# Mutating an antibody Fv against an SCP2 domain-containing protein

The target is an SCP2 domain-containing protein from Gammaproteobacteria.

Target sequence: MSVEKIFEKLEQSFNAEAAQGLDLVFQFNIEDDKTYHLVINDGTCKLHEGAHDDPSVTLIMNSETLEEVVSGETDGMQAFMAGQLRAEGDMMLATKLGDLFKMG

Starting Fv, numbered sequentially along each chain: VH: EVQLQESGPSLVKPSQTLSLTCSVTGDLKNNKTWSWIRKFPGNKLEYMGYILKGGYTDYHPSLKSRISITRDTSKNQHYLQLSSVTTEDTATYYCANLSQFYWGEGTLVTVSA VL: DIVLTQSPATLSVTPGDSVSLSCRASQSVGVFLHWYQQKSHESPRLLIKYAAFLESGIPSRFSGSGSGTDFTLSINSVETEDFGMYFCQQLLFDPITFGGGTKLEIK

Folding the sequences together gives this model.
Amino acid sequence: MSVEKIFEKLEQSFNAEAAQGLDLVFQFNIEDDKTYHLVINDGTCKLHEGAHDDPSVTLIMNSETLEEVVSGETDGMQAFMAGQLRAEGDMMLATKLGDLFKMG
Amino acid sequence: EVQLQESGPSLVKPSQTLSLTCSVTGDLKNNKTWSWIRKFPGNKLEYMGYILKGGYTDYHPSLKSRISITRDTSKNQHYLQLSSVTTEDTATYYCANLSQFYWGEGTLVTVSA
Amino acid sequence: DIVLTQSPATLSVTPGDSVSLSCRASQSVGVFLHWYQQKSHESPRLLIKYAAFLESGIPSRFSGSGSGTDFTLSINSVETEDFGMYFCQQLLFDPITFGGGTKLEIK
């Protein structure tokens, strides 16, 4: 599955109610592909290609890990503990991804 | 470096509203999340809630009916209001950024008749 | 709420002793657990982040281990400046919670 299709699946899992009032940017550095960022703005979610100037959180992983986490085949916490997924920035906000997106 | 300083009255009467200010100075670029924590007599810490740069708030469920966290970005200040206080609200109150590990010095607030 | 249970509540030691402090979570918090020291009249000071990573400026006699539900803070050769309160804090689940603390005191 292409990285772009994986992000389409992620966007389709977005919980707009959980995102009410939020203004967040999640950056994804996909090690074997490109950098992407998701802009969460008051109940909406939009993917952009490229790095953002001021992301709330940067997540670093390869495309295989991204697919496994978005599909629910691998738990995001387990990927983080195994070193397959790394995170930088505001970790309180990083842990909110599970509320904003229903993986699986 | 970031510095946080709590200020406000040290004595509040029961049933009144406790109001505190957190003043933030220094490099604010990576400071997006601002929390309030309190320490009770007996050294128990309780997370109270946070406010994000955009104004979003999240509160501890046990305080949700009584707490308000607000901010004034022009002054780099964050505010805690806790209504209907009792003597059980006597504590040292801290503002903090728990993601970047910055803590204020703390301010003791005593609730007494 | 995630309950963090710290043991022992009080630990009395002589300077030079090596000690371990326990923090147990009521469910897995992965590695999202931090250790703080708090001396009298001071704010909490971060020692260990993400279970095992020593904060810059903290003496190497401090170390952390564990993941999931069982975590340990170790102090090799306790020094007089190490006496005070130690708290664990989890960051994975809302609300954020703290352990009840361990008091490290001179014997």

Every statement about binding here is a prediction drawn from a modeled interface, so neither structures nor outcomes are measured.

## VH Leu52 to Gln, VH Ser99 to Asn, VL Gly30 to Asn

Mutating VH leucine 52 to glutamine, VH serine 99 to asparagine and VL glycine 30 to asparagine makes predicted binding much weaker. In the parent, the best design so far, VH Leu52 rests against target Leu93, VH Ser99 hydrogen-bonds to target Asp90 and the Met92 backbone, and VL Gly30 grazes target Met81. The mutant cannot be placed reliably, so any of the three could be responsible.

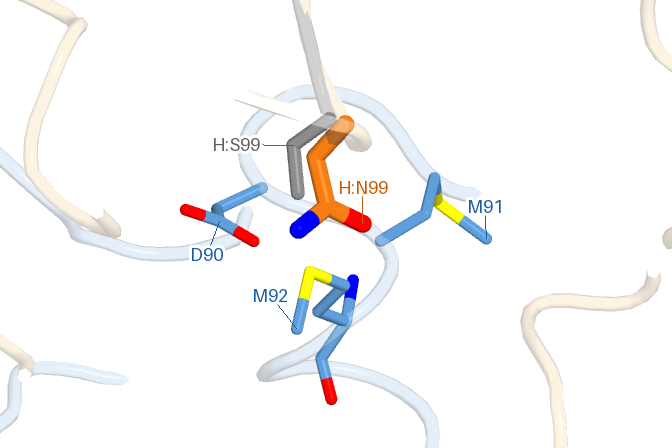
VH serine 99 to asparagine on the parent's pose, with the old side chain gray, the new one orange, and target Asp90, Met91 and Met92 blue. Only one of the repeated predictions is pictured each time, with dashes for its possible hydrogen bonds; the description keeps to bonds found in a majority of the models.

## VH Lys29 to Ile, VH Tyr50 to Phe

With VH lysine 29 to isoleucine and VH tyrosine 50 to phenylalanine, predicted binding is far weaker. VH Lys29 only brushes target Asp54, while VH Tyr50 lies against target Met92 and hydrogen-bonds to Lys96. Phenylalanine lacks the hydroxyl for that bond, but two mutations and no dependable pose leave the cause open.

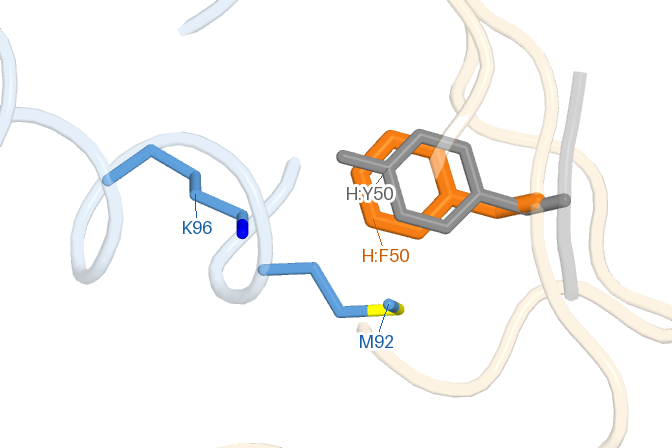
VH tyrosine 50 to phenylalanine, beside target Met92 and Lys96.

## VL Ala52 to Met

VL alanine 52 to methionine leaves predicted binding about the same. Neither side chain makes a lasting contact with the target, and the parent is retained.

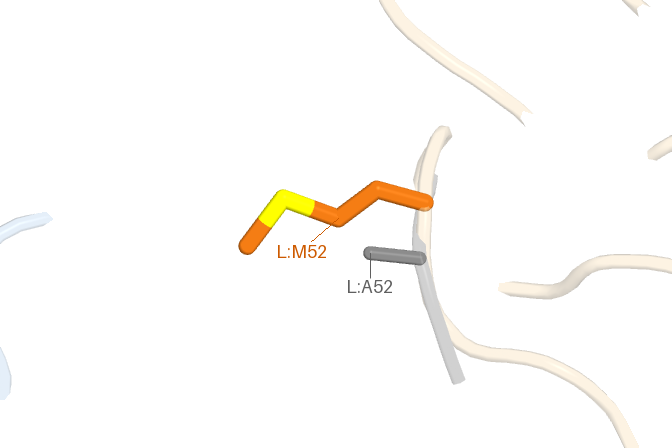
VL alanine 52 to methionine, with no target residue near enough to draw.

## VH Tyr50 to Lys, VL Tyr50 to His

This mutant pairs VH tyrosine 50 to lysine with VL tyrosine 50 to histidine, and its predicted binding is much weaker. No clear pose emerges. The lysine would bring a positive charge near target Lys96 and nonpolar Met92, a plausible mismatch. VL Tyr50 only skims target Met91, though its replacement may also contribute.

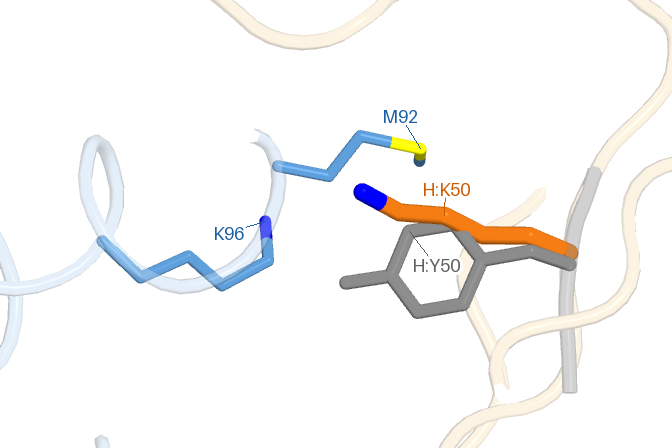
VH tyrosine 50 to lysine, overlaid on the parent's pose near target Met92 and Lys96.

## VH Lys53 to Leu, VH Ser99 to Asp, VL Leu91 to Gly

Together, VH lysine 53 to leucine, VH serine 99 to aspartate and VL leucine 91 to glycine give far weaker predicted binding. The mutant's placement is uncertain, but the parent suggests two problems. Aspartate would face another negative charge at target Asp90, and glycine removes a side chain that covers target Met92. VH Lys53 has only marginal contact with target Asp54 here.

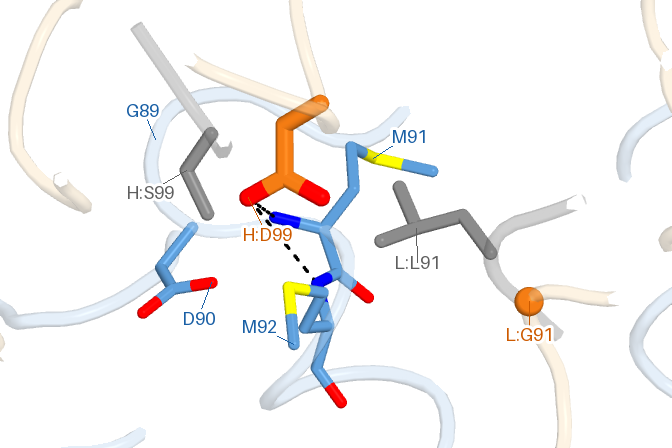
VH serine 99 to aspartate and VL leucine 91 to glycine, with target Gly89 through Met92.

## VH Tyr56 to Phe, VL Val31 to Ile, VL Phe32 to Tyr

After VH tyrosine 56 to phenylalanine, VL valine 31 to isoleucine and VL phenylalanine 32 to tyrosine, predicted binding is much weaker. In the parent, VH Tyr56 lies on target Gly21 and Leu22, VL Val31 grazes target Phe80 and Met81, and VL Phe32 nestles among target Met77, Phe80 and Met91. A hydroxyl could be costly in that nonpolar patch, but no mutation is isolated and the mutant has no trustworthy pose.

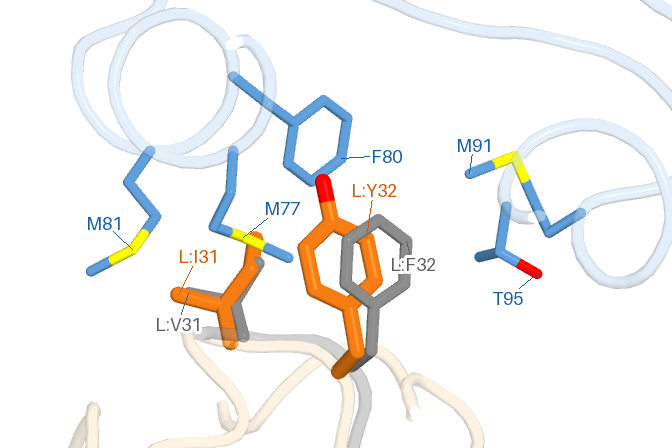
VL phenylalanine 32 to tyrosine and valine 31 to isoleucine on the parent's pose, near target Met77, Phe80, Met81 and Met91.

## VH Tyr50 to Asp

VH tyrosine 50 to aspartate, on its own, makes predicted binding far weaker. The model finds no convincing arrangement for the complex. A short, charged side chain is probably a poor substitute for the ring against target Met92, and any attraction to target Lys96 does not appear to compensate.

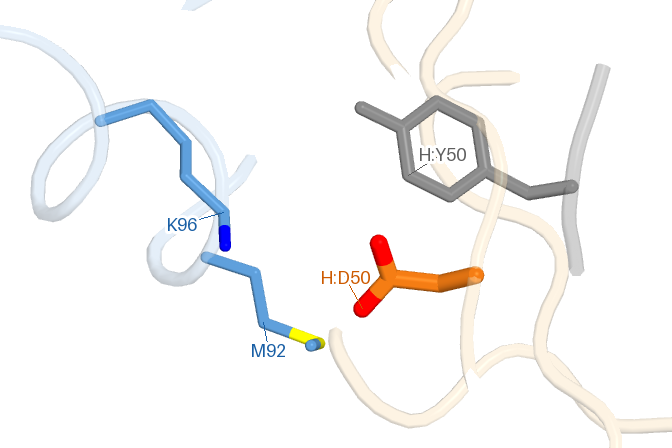
VH tyrosine 50 to aspartate, beside target Met92 and Lys96.

## VH Asn31 to Ile

VH asparagine 31 to isoleucine gives stronger predicted binding, and this mutant becomes the parent. Neither residue at this CDR-H1 position steadily touches the target. Elsewhere, VH Lys32 leaves target Ser56, and VH Ser99 loses its hydrogen bond to the target Met92 backbone. The contacts do not explain the gain.

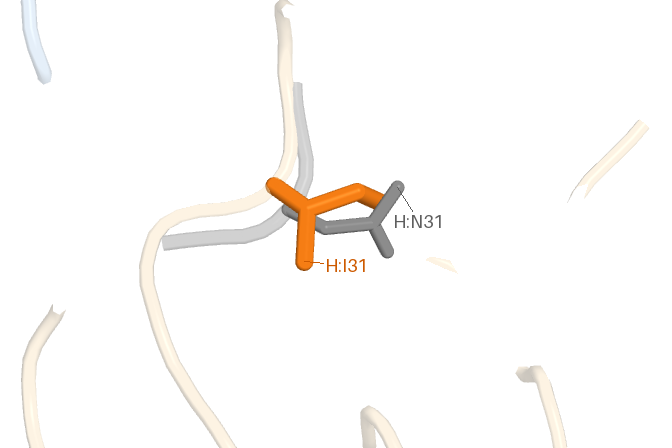
VH asparagine 31 to isoleucine, with no target residue close enough to show.

## VH Thr33 to Ser

With VH threonine 33 to serine, predicted binding is essentially unchanged. Serine preserves the hydrogen bond to target Asp90 but gives up the contact with Leu93, suggesting that the hydroxyl matters more than the methyl group. The parent keeps threonine.

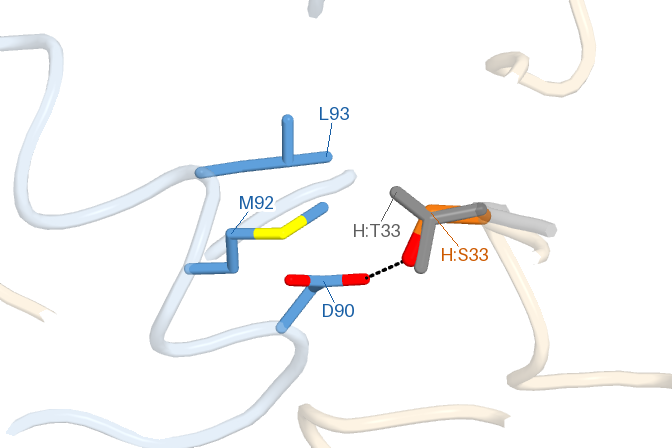
VH threonine 33 to serine, with target Asp90, Met92 and Leu93.

## VH Tyr50 to Thr, VH Ser99 to Gly

Combining VH tyrosine 50 to threonine with VH serine 99 to glycine makes predicted binding stronger, and both are carried forward. Threonine still meets target Met92, without the bond to Lys96. Glycine gives up serine's bond to target Asp90 and only skims Gly89 through Met92.

The neighbors rearrange. VH Lys32 trades contact with target Asp90 for Ser56, VH Thr33 reaches target Met92, VH Leu52 reaches target Lys96, and VL Leu91 leaves target Met91. Smaller side chains may let the surfaces settle differently, though neither mutation can be credited alone.

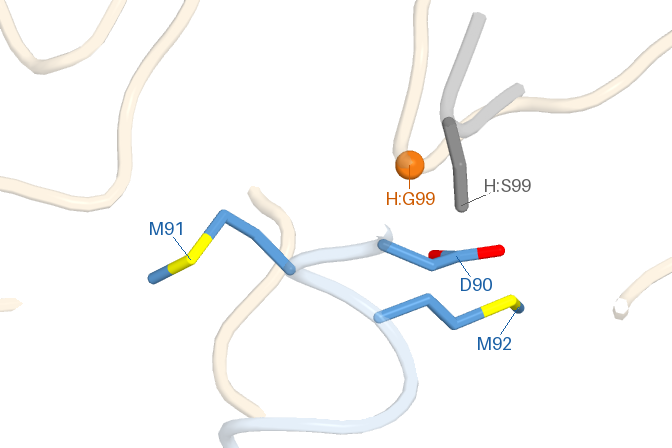
VH serine 99 to glycine, beside target Asp90, Met91 and Met92.

## VL Tyr50 to Lys

VL tyrosine 50 to lysine has little effect on predicted binding and is not kept. Tyrosine leans on target Met91, whereas lysine only brushes Phe80, Ala87 and Met91. VH Lys53 also loses a salt bridge to target Asp54. New contacts may offset these losses: VH Leu98 meets target Met92, VH Phe101 meets target Met91, and VH Gly99 forms a backbone-to-backbone hydrogen bond with that same Met91.

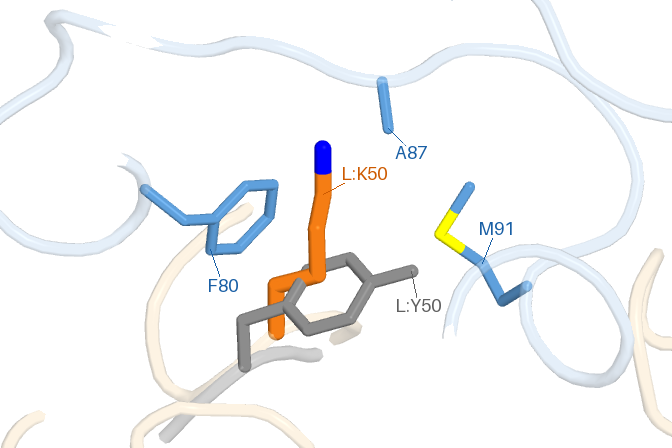
VL tyrosine 50 to lysine, with target Phe80, Ala87 and Met91.

## VL Ala52 to Met

Repeated on the current parent, VL alanine 52 to methionine again yields similar predicted binding. Methionine just reaches target Met81, where alanine has no steady contact, while VH Leu52 loses touch with target Lys96. Alanine stays.

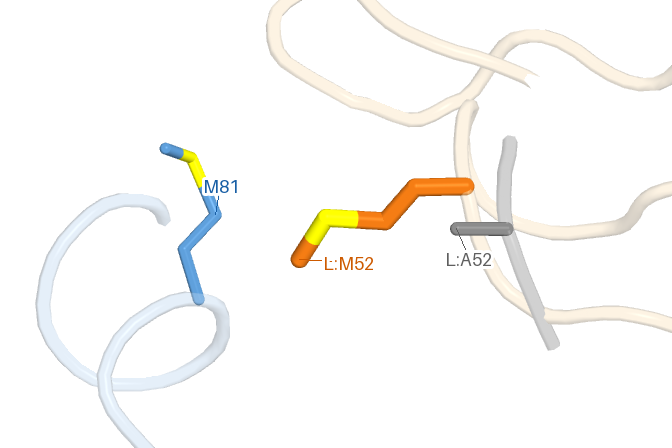
VL alanine 52 to methionine, near target Met81.

## VH Gln100 to Asn, VL Val31 to Ile, VL Pro95 to Tyr

With VH glutamine 100 to asparagine, VL valine 31 to isoleucine and VL proline 95 to tyrosine, predicted binding is much stronger. All three enter the parent. In CDR-H3, glutamine's contact with target Asp90 gives way to a hydrogen bond from asparagine to the target Gly89 backbone. In CDR-L1, valine lies against target Phe80 and Met81, while isoleucine covers Met77 and Met81. VL position 95 has no stable target contact in either form.

VH Asn30 now touches target Gly89, and VH Lys32 gains packing and a backbone hydrogen bond with target Asp90. VH Leu52 leaves target Lys96, and VL Leu92 leaves target Met77. A better polar fit around the target's Gly89–Asp90 loop is a plausible explanation, but the credit belongs to the set. VL Ile31 also appears in an earlier mutant with much weaker predicted binding, so its own effect is unresolved.

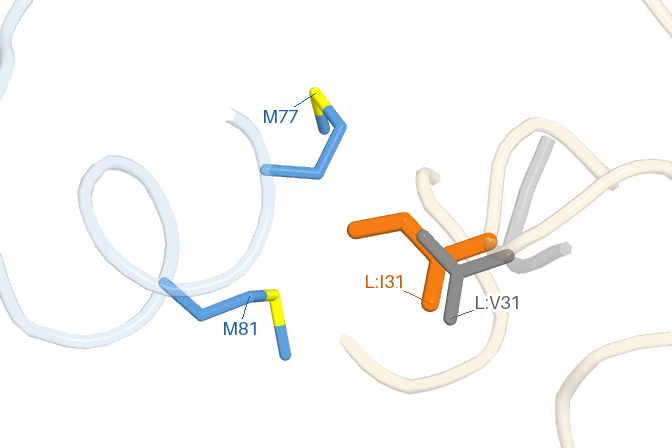
VL valine 31 to isoleucine near target Met77 and Met81, with the old binder laid onto the new pose.

## VL Ala52 to Met

On this new parent, VL alanine 52 to methionine leaves predicted binding roughly level and is not adopted. Unlike alanine, methionine now sits against target Met81. An extra nonpolar contact does not necessarily improve a design.

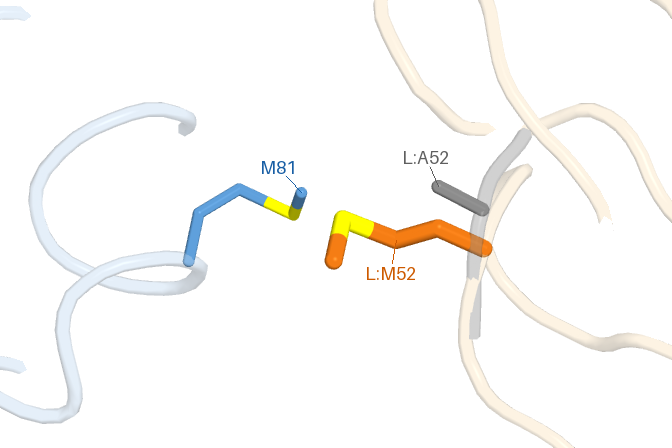
VL alanine 52 to methionine, beside target Met81.

## VH Thr33 to Pro

VH threonine 33 to proline makes predicted binding far weaker. Threonine hydrogen-bonds to target Asp90 through both backbone and side chain, and fits against Asp90, Met92 and Leu93. Proline has neither a backbone NH nor a hydroxyl, and it restricts the loop's shape. These differences could explain why proline yields no reliable pose while serine is tolerated.

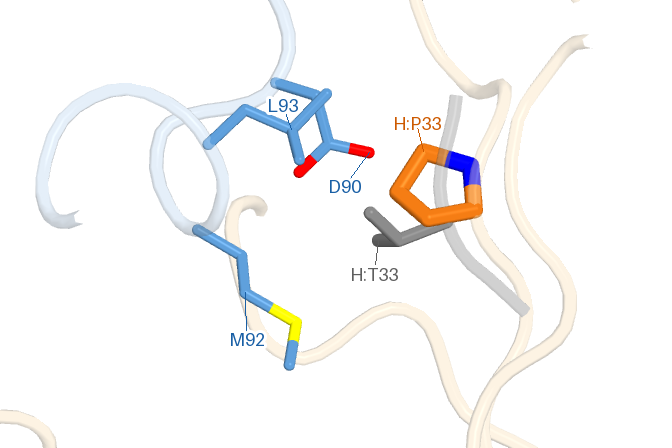
VH threonine 33 to proline on the parent's pose, with target Asp90, Met92 and Leu93.

## VH Gly99 to Ala, VL Phe93 to His

For VH glycine 99 to alanine plus VL phenylalanine 93 to histidine, predicted binding is much weaker. VH Gly99 lightly touches target Asp90, Met91 and Met92, and VL Phe93 rests on target Asp99. Alanine might crowd the current fit, although earlier parents accommodate serine, or the more polar histidine might fit poorly. The mutant's pose is too uncertain to separate these ideas.

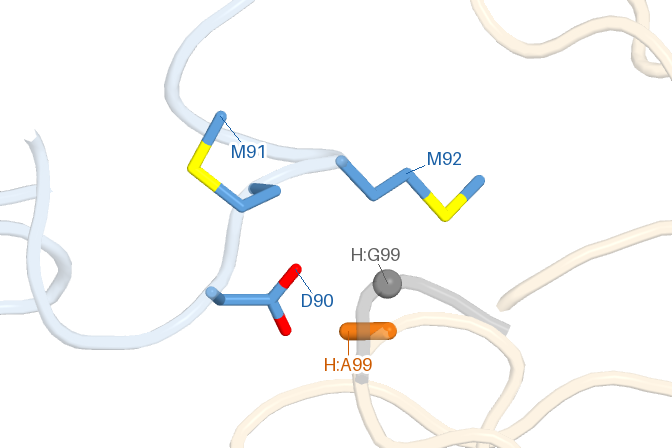
VH glycine 99 to alanine, beside target Asp90, Met91 and Met92.

## VH Thr50 to Tyr, VH Asp58 to Asn, VL Ala51 to Ile

VH threonine 50 to tyrosine, VH aspartate 58 to asparagine and VL alanine 51 to isoleucine together leave predicted binding about where it is, so the parent stands. Tyrosine keeps the contact with target Met92 and restores the bond to Lys96. The other two positions have no steady target contact before or after. VL Asp94 also no longer sits close to the like-charged target Asp99. These apparent benefits bring no net gain, suggesting that tyrosine's hydrogen bond is dispensable here.

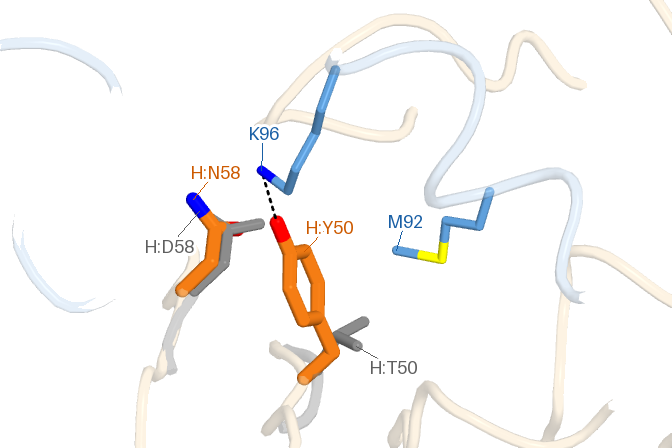
VH threonine 50 to tyrosine and aspartate 58 to asparagine, with target Met92 and Lys96.

## VH Thr33 to Ser, VH Asp58 to Asn

Pairing VH threonine 33 to serine with VH aspartate 58 to asparagine produces no clear change in predicted binding, and neither is kept. Serine retains both hydrogen bonds to target Asp90 but loses threonine's packing, while VH position 58 still makes no lasting contact. Possibly in compensation, VH Leu98 and VL Phe93 reach target Met92, and VL Phe93 adds a backbone hydrogen bond to target Thr95.

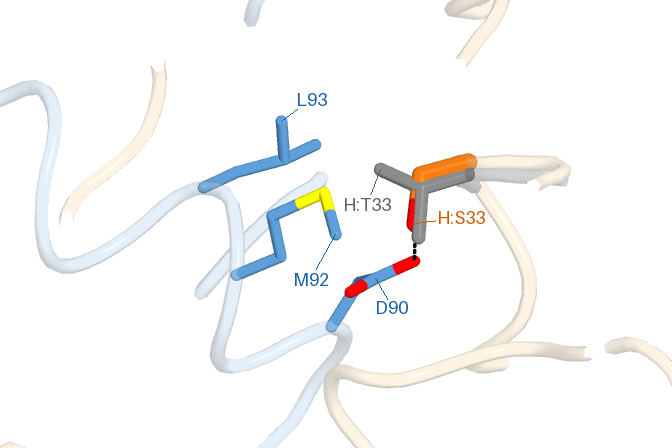
VH threonine 33 to serine, near target Asp90, Met92 and Leu93.

## The final design and what the target wants

The best design carries VH asparagine 31 to isoleucine, tyrosine 50 to threonine, serine 99 to glycine and glutamine 100 to asparagine, with VL valine 31 to isoleucine and proline 95 to tyrosine. Its interface is modeled with confidence, and its predicted binding is much stronger than the starting Fv's.

Final sequence: VH: EVQLQESGPSLVKPSQTLSLTCSVTGDLKNIKTWSWIRKFPGNKLEYMGTILKGGYTDYHPSLKSRISITRDTSKNQHYLQLSSVTTEDTATYYCANLGNFYWGEGTLVTVSA VL: DIVLTQSPATLSVTPGDSVSLSCRASQSVGIFLHWYQQKSHESPRLLIKYAAFLESGIPSRFSGSGSGTDFTLSINSVETEDFGMYFCQQLLFDYITFGGGTKLEIK

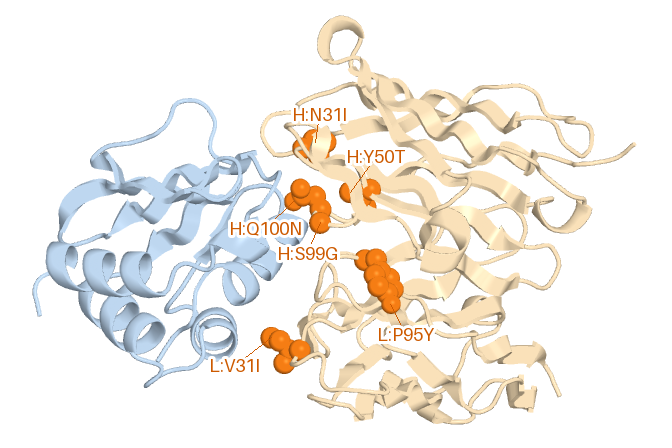
The whole final complex, with the target pale blue, the binder pale orange and side chains that differ from the start as orange spheres.

The predictions favor hydrogen-bond partners for the target's Gly89–Asp90 loop. VH position 33 suits threonine or serine, with a hydroxyl and a free backbone NH. In the final model, VH Asn97 and the VH Lys32 backbone also bond to target Asp90, and VH Asn100 bonds to target Gly89.

They also favor uncharged side chains against the target's nonpolar helical residues. VH Thr50 (or tyrosine), VL Leu91 and VL Ile96 surround target Met92, and VH Leu52 covers target Leu93. VL Ile31, Phe32, Tyr50 and Phe53 cover the target patch of Met77, Phe80 and Met81. Elsewhere, VH Tyr56 rests on target Gly21 and Leu22, VH Lys32 and Lys53 pair with target Asp54, and VL Asp94 pairs with target Lys96.

The clearest things to avoid are proline at VH 33 and aspartate at VH 50, each tested alone. Combined mutants suggest more tentatively keeping glycine or serine at VH 99, avoiding lysine or phenylalanine at VH 50, and preserving the nonpolar side chains at VH 52 and VL 32, 91 and 93.